A methionine flanked by prolines lies in a loop of this target, a bacterial phage P1-related protein. That loop and the neighboring helices form the site for a nanobody.

Target sequence: MATNMADNNWLPPIMPCADLNDWQRYEDILYKVYLDDLFHNPPKYLGMVVKTKYHPPYKNKAYSFWHLTHEGKIEDQRTPDLRRCERLCWVKPIINHHQDLMCWVRPDKNNRHYIWHKNEKYLIVLQPIKDFYLLVTAYQISEVWRAERYTQEAERYA

Starting nanobody: QVQLVESGGGSVQAGGSLRLSCVASGDARRIVTNGWFRQAPGKEREGVAALIRRAGITYYADSVKGRFTVSLDNAKNTVYLQMNSLKPEDTALYYCAAVQAVALGWTNPSLYAYWGQGTQVTVSA

Predicted complex (target, then binder):
Amino acid sequence: MATNMADNNWLPPIMPCADLNDWQRYEDILYKVYLDDLFHNPPKYLGMVVKTKYHPPYKNKAYSFWHLTHEGKIEDQRTPDLRRCERLCWVKPIINHHQDLMCWVRPDKNNRHYIWHKNEKYLIVLQPIKDFYLLVTAYQISEVWRAERYTQEAERYA
Amino acid sequence: QVQLVESGGGSVQAGGSLRLSCVASGDARRIVTNGWFRQAPGKEREGVAALIRRAGITYYADSVKGRFTVSLDNAKNTVYLQMNSLKPEDTALYYCAAVQAVALGWTNPSLYAYWGQGTQVTVSA
């Protein structure tokens, strides 16, 4: 089957912030999307639920929310990543449609699973846990050469 | 580009109901925020209701809360404004508006990129 089924009719539009002066409210909107998509009604991958991390929370929002929307590892030093913020609504649909996308397991000690939306250059990394998958990260690759390396990796380990 | 066409306006007695429709075409699947505005003669255009599509969050002007409901039929690319318990002061030309971003200043017309031509609602005492 041709994986040119990268038809994006199931992929929702990105959600840019129309006025950055409203950042706190925009962040709260994104957190509602996070809760709806990744906590209350989580996606499934290979028949198992995909979970995120709540602890440690920061400003009453889950750890994974900050990781999926911000750069940096120290909570009070994180900066918003607008490209991640705008695409947060892509995480669940992409995971749910993994059968239409390039997927592989990187052969390392973590046996992490990669889901690659080639046309949008969007990468999701999942960590297998005993009875679920943990969402490690999700974001768009901005550099063409890095995106090409992921496509080559997908083809190598498919 | 997005084109918006309103329908469903008309005349009704106070206490009555109307349902406005806004059909979107073109790049309609990229709409993130829909807004409803109204303008009575001699008055400024005012925000009535808004919908942040993906988040399912709605906003309403205080004057219409509890009486008006905005909803989306995504398959038909149509946004509705259900108007109940109509009052003469609801008489206005009603516009639908749209933008491809989260517009949290939803009453600000300048945040919306696309507008319909309007549909008249007239509420008689």

Each chain is numbered sequentially, without an antibody numbering scheme. All structures and effects on binding here are a model's predictions, and none has been measured. Each variant is built on and compared with the reference, the best design so far.

## Variant 1: positions 101 and 102

In the binder's CDR3, A101 rests against target P16 and A18, while V102 contacts target M15 and Y26 and forms backbone hydrogen bonds with P16 and A18. Would A101Y/V102M mature affinity?

No, predicted affinity erodes sharply. The model finds no reliable pose, so there are no new contacts to read. Two larger side chains may crowd the closely paired backbones.

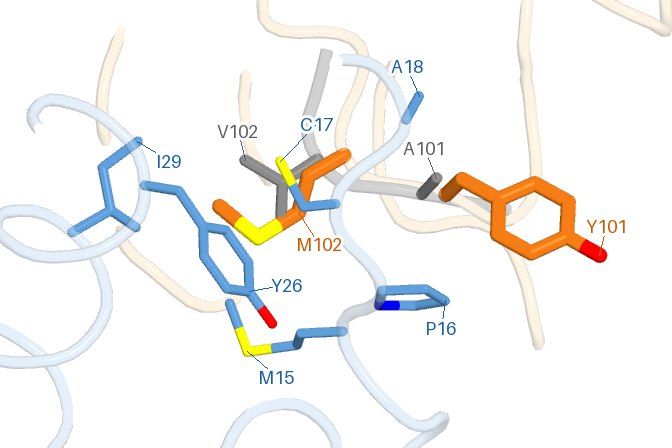
A101Y/V102M near target M15, P16, A18 and Y26, with old side chains gray, new ones orange and target residues blue. Each close-up shows one of several predicted models, with close polar atoms joined by dashes; the text follows the consensus of the predictions, so the two can differ.

## Variant 2: positions 32 and 104

Binder V32, in CDR1, touches target P13 and M15. Binder L104, in CDR3, lies against target D22, R25, Y26 and I29, with a backbone hydrogen bond to R25. How does V32M/L104K affect binding strength?

Predicted strength falls steeply, again without a trustworthy pose. Lysine could be repelled by target R25, or methionine could fit poorly against the loop.

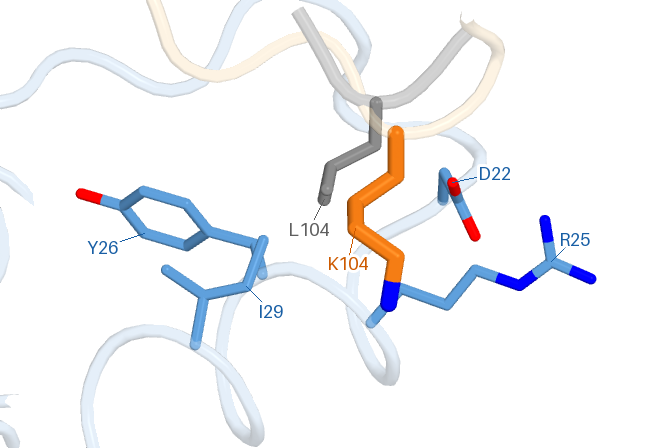
L104K with target D22, R25, Y26 and I29.

## Variant 3: positions 52 and 55

In CDR2, binder I52 grazes target I29, and the backbone of binder A55 hydrogen-bonds to target K32. Is I52R/A55G tighter, looser or the same?

Much looser, by prediction, and the binder cannot be placed with confidence. Arginine brings charge toward a hydrophobic residue and glycine may slacken the loop, so either could be responsible.

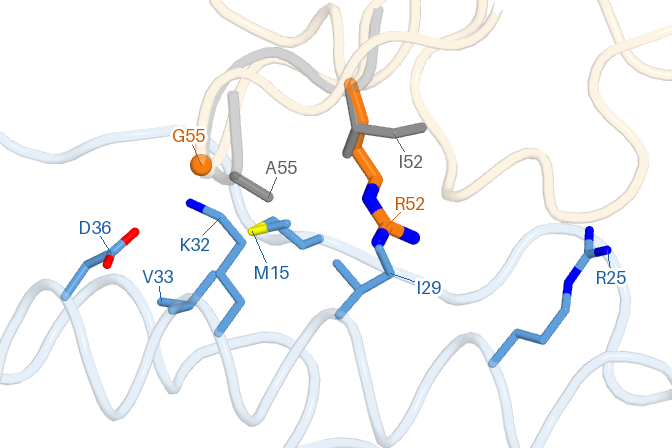
I52R/A55G laid onto the earlier design's pose, near target R25, I29, K32 and V33.

## Variant 4: position 57

Binder I57, also in CDR2, sits against target I29 and K32. Does I57W count as affinity maturation?

No, computed affinity drops heavily. Tryptophan touches the same two residues, so the contacts do not explain the loss. This helix surface may suit a compact aliphatic side chain better than a broad ring.

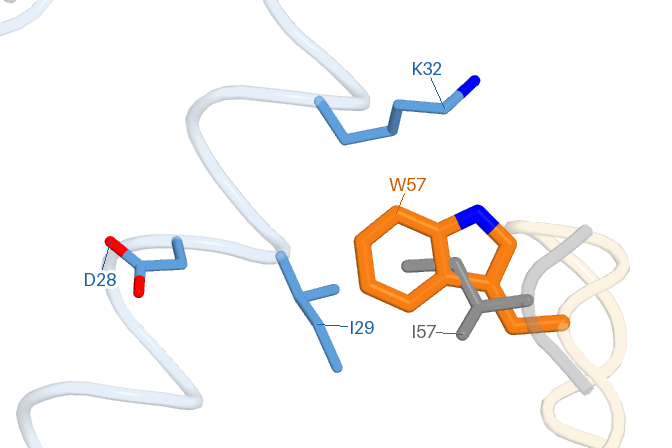
I57W beside target D28, I29 and K32.

## Variant 5: positions 29 and 102

Binder R29, in CDR1, hydrogen-bonds to the backbone of target N9, and binder V102 contacts target M15 and Y26. What does R29Q/V102L do to binding strength?

Predicted strength decreases. Glutamine loses the bond and only brushes target P13. Leucine keeps valine's contacts and adds target I29, while binder L104 gains target C17 and binder L111 gains D19. The lost bond may outweigh these additions, or leucine's shape may fit less well.

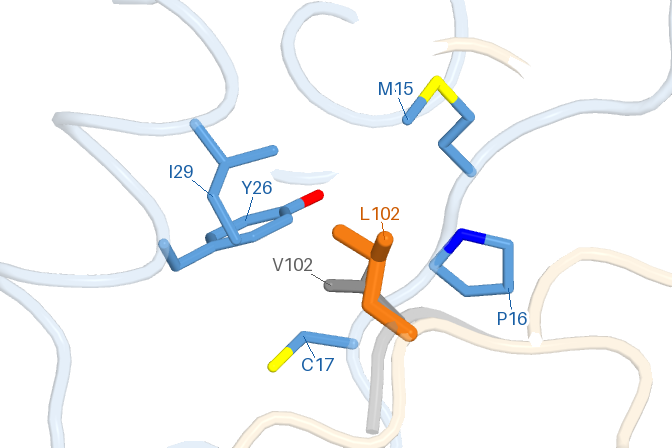
V102L among target M15, P16, C17, Y26 and I29.

## Variant 6: position 30

Binder R30 makes only glancing contact with target P13. Does R30G bind more tightly, more loosely or the same?

About the same in the model, so the reference stays. Glycine is equally peripheral, suggesting that the arginine side chain contributes little.

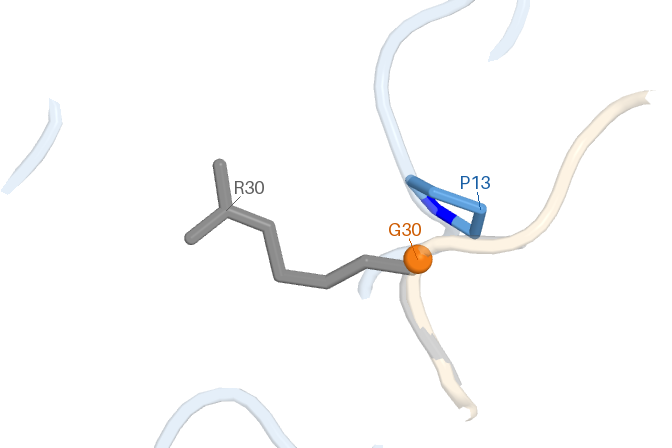
R30G near target P13.

## Variant 7: position 105

Binder G105, in CDR3, skims target D22 and R25. Is G105M an affinity-maturing substitution?

Yes, predicted affinity rises greatly, and this variant becomes the reference. The backbone of M105 hydrogen-bonds to target D19. Binder R29 settles against target N9, binder I52 against I29, and binder L104 trades I29 for C17. Since the new bond uses the backbone, the benefit may come from replacing flexible glycine and reshaping the loop, more than from methionine itself.

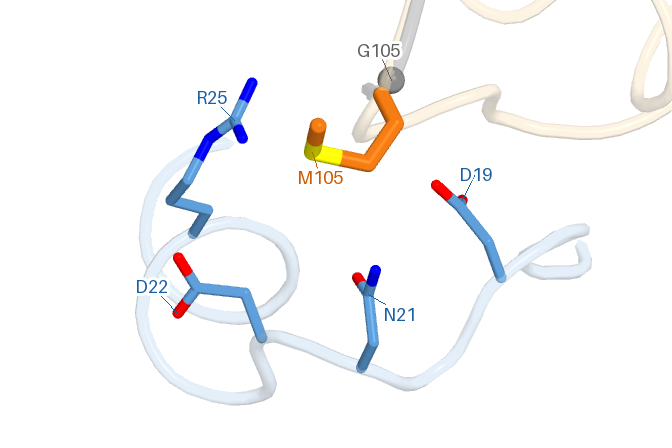
G105M with target D19, N21, D22 and R25.

## Variant 8: positions 55 and 100

Binder A55 has its backbone bond to target K32, and binder Q100, in CDR3, lightly touches target P16. What impact does A55S/Q100W have on binding?

Modelled strength decreases greatly. Serine keeps the bond, and tryptophan merely brushes target I14 and P16. Binder R54 even gains contact with target P12, and binder M105 with D19. The contacts leave this loss unexplained.

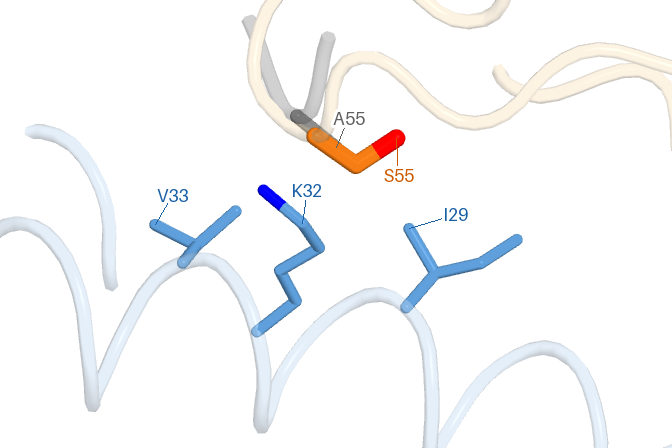
A55S near target I29, K32 and V33.

## Variant 9: positions 103 and 105

Binder A103 sits at the fringe of target A18 and D19, and binder M105 bonds to D19 through its backbone. Which way does A103W/M105R go: tighter, looser or neither?

Looser, in the prediction. Tryptophan lies against target A18, and arginine forms salt bridges with target D19 and D22. Binder L104 regains target I29, but loses C17 along with its contact and backbone bond to D19. The pair seems to shift the loop at a cost that the salt bridges do not repay.

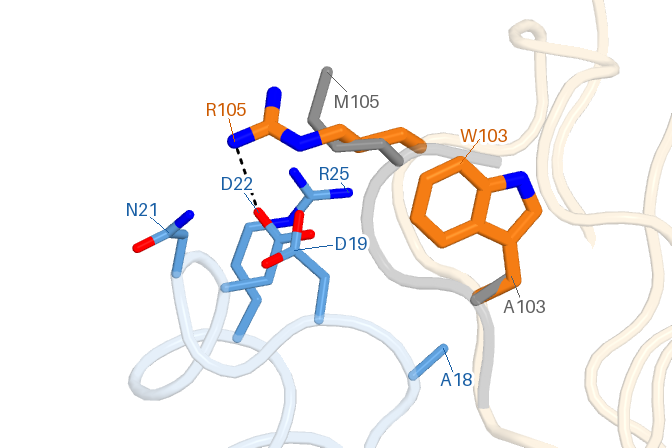
A103W/M105R with target A18, D19, D22 and R25.

## Variant 10: positions 31 and 57

Binder I31, in CDR1, just reaches target P13, while binder I57 contacts target I29 and K32. Would I31V/I57R mature affinity?

No, expected affinity erodes severely. Valine stays marginal, and arginine keeps target I29 but loses K32, perhaps through charge repulsion. Binder R29 eases away from target N9, and binder L104 loses C17 and its bond to D19. Together with I57W, this suggests that position 57 dislikes larger side chains, though I31V may contribute.

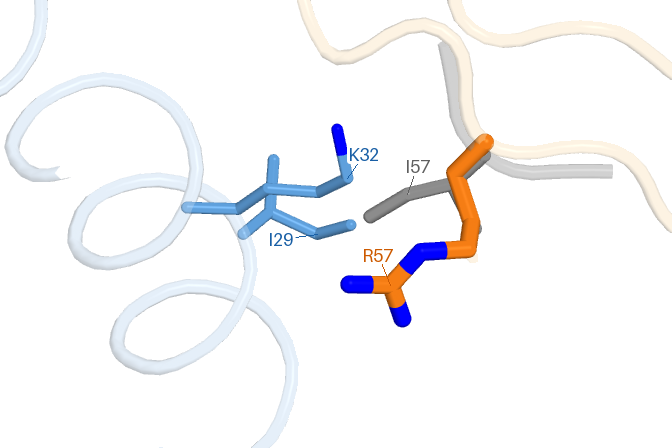
I57R beside target I29 and K32.

## Variant 11: positions 54 and 105

Binder R54, in CDR2, touches target M15 and C89, forms a salt bridge with D37 and hydrogen-bonds to the C89 backbone. Binder M105 has its backbone bond to target D19. How does binding respond to R54Y/M105D?

Predicted strength increases, and both substitutions enter the reference. Tyrosine contacts target P12, M15, V33, D37 and C89, with hydrogen bonds to D37 and the C89 backbone. Aspartate gives up the D19 bond and only grazes target R25. A ring with a hydroxyl plausibly suits this hydrophobic pocket with a polar edge, but neither substitution is tested alone.

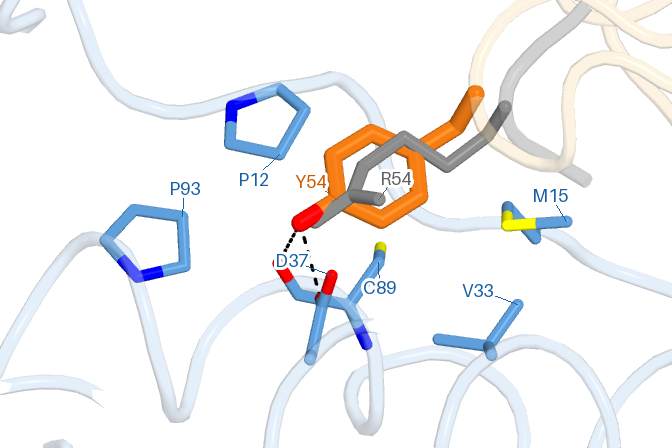
R54Y among target P12, M15, V33, D37 and C89.

## Variant 12: positions 32 and 104

Binder V32 contacts target P13 and M15. Binder L104 now touches target C17, D22, R25 and Y26, with a backbone bond to R25. What is the verdict on V32I/L104Y: tighter, looser or the same?

Much the same, as computed, and the reference is unchanged. Isoleucine keeps valine's partners. Tyrosine hydrogen-bonds to target R25 and lies against R25 and I29, but leaves C17, D22 and Y26, while binder V102 gains target I29. Gains and losses may cancel.

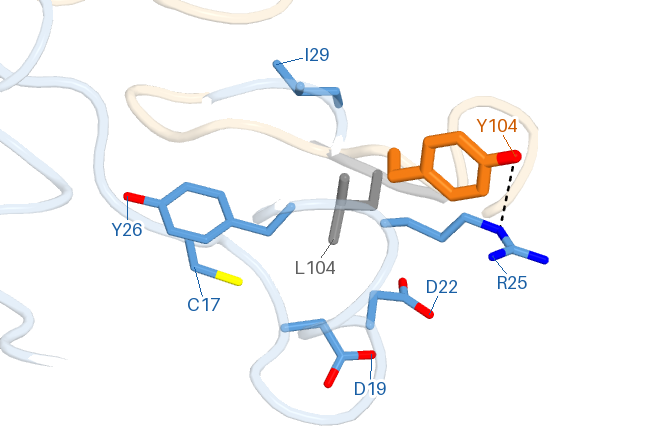
L104Y near target C17, D22, R25, Y26 and I29.

## Variant 13: positions 54 and 103

Binder Y54 fills the pocket between target P12, M15, V33, D37 and C89, and binder A103 hardly meets target A18. Does Y54R/A103L mature affinity?

No, predicted affinity stays roughly flat, so neither is kept. Arginine restores the salt bridge with target D37 and bonds to the C89 backbone, while leucine skims target A18 and D19. Binder V102 gains target C17, but binder V32 loses M15 and binder L104 loses Y26. Arginine and tyrosine both appear workable, which cautions against crediting the earlier gain to tyrosine alone.

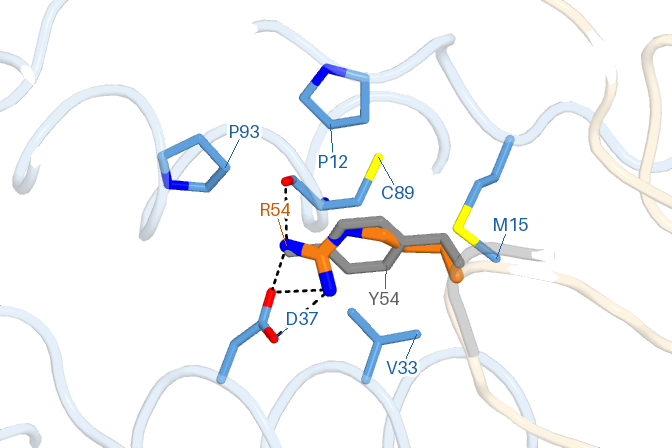
Y54R among target P12, M15, V33, D37 and C89.

## Variant 14: positions 102 and 104

Binder V102 contacts target M15 and Y26, and binder L104 spans target C17, D22, R25 and Y26. What effect does V102I/L104G have on binding strength?

Modelled strength increases, making this the reference. Isoleucine keeps the backbone bonds to target P16 and A18 and extends to I29. Glycine makes little contact, but binder D105 now rests against target R25 and forms a salt bridge. Removing leucine may make room for both neighbors, while isoleucine retains valine's branching near the backbone. The credit belongs to the pair.

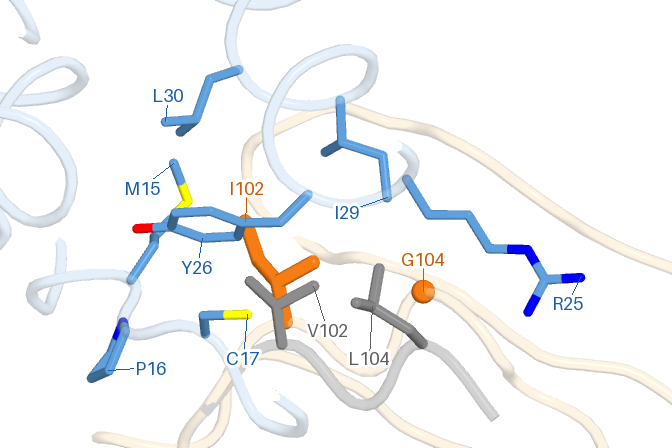
V102I/L104G with target M15, P16, R25, Y26 and I29.

## Variant 15: positions 54 and 103

Binder Y54 occupies its pocket and hydrogen-bonds to target D37, while binder A103 is barely within reach of target A18. Is Y54W/A103L tighter, looser or unchanged?

Far looser, the model predicts. Tryptophan keeps only target P12 and M15, losing V33, C89 and D37. Leucine contacts target A18, and binder G104 gains a backbone bond to R25, but binder D105 lies less closely against R25 and binder L111 loses D19. Because A103L also appears in a neutral variant, tryptophan is the likelier cause, perhaps being too bulky to reach D37.

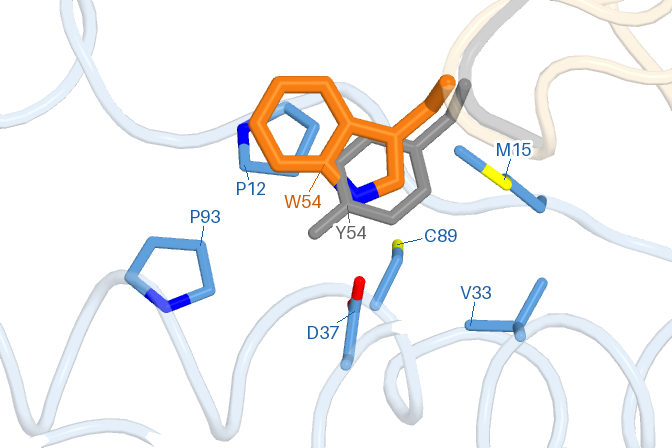
Y54W near target P12, M15, V33, D37 and C89.

## What the target favors

The best design is variant 14, carrying R54Y/V102I/L104G/G105D relative to the start. It has a confidently modelled interface and is predicted to bind far better than the starting nanobody.

Final sequence: QVQLVESGGGSVQAGGSLRLSCVASGDARRIVTNGWFRQAPGKEREGVAALIRYAGITYYADSVKGRFTVSLDNAKNTVYLQMNSLKPEDTALYYCAAVQAIAGDWTNPSLYAYWGQGTQVTVSA

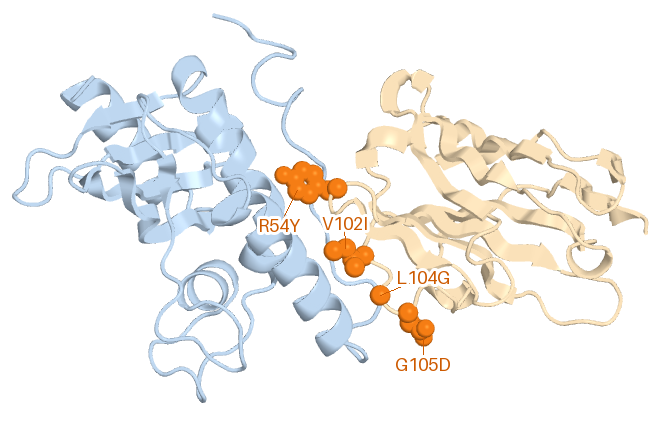
The final complex, with the target pale blue, the binder pale orange and side chains that differ from the start as orange spheres.

The predictions favor a binder that surrounds target M15 with positions 32, 54 and 102. Position 54 suits tyrosine or arginine, both of which touch M15 and bond to target D37. Position 102 suits valine or isoleucine against target M15 and Y26, with its backbone paired to P16 and A18 and a small alanine beside it at 101. Binder I52 and I57 cover target I29, while binder A55 bonds to K32.

At binder position 105, the predictions favor moving away from glycine: methionine helps on its own, and aspartate pairs with target R25 in the design with I102 and G104. They disfavor tryptophan at 57 and, less certainly because other substitutions come along, arginine at 57, tryptophan at 54 and added bulk at 101. Extra contacts or salt bridges alone are no assurance of better predicted binding.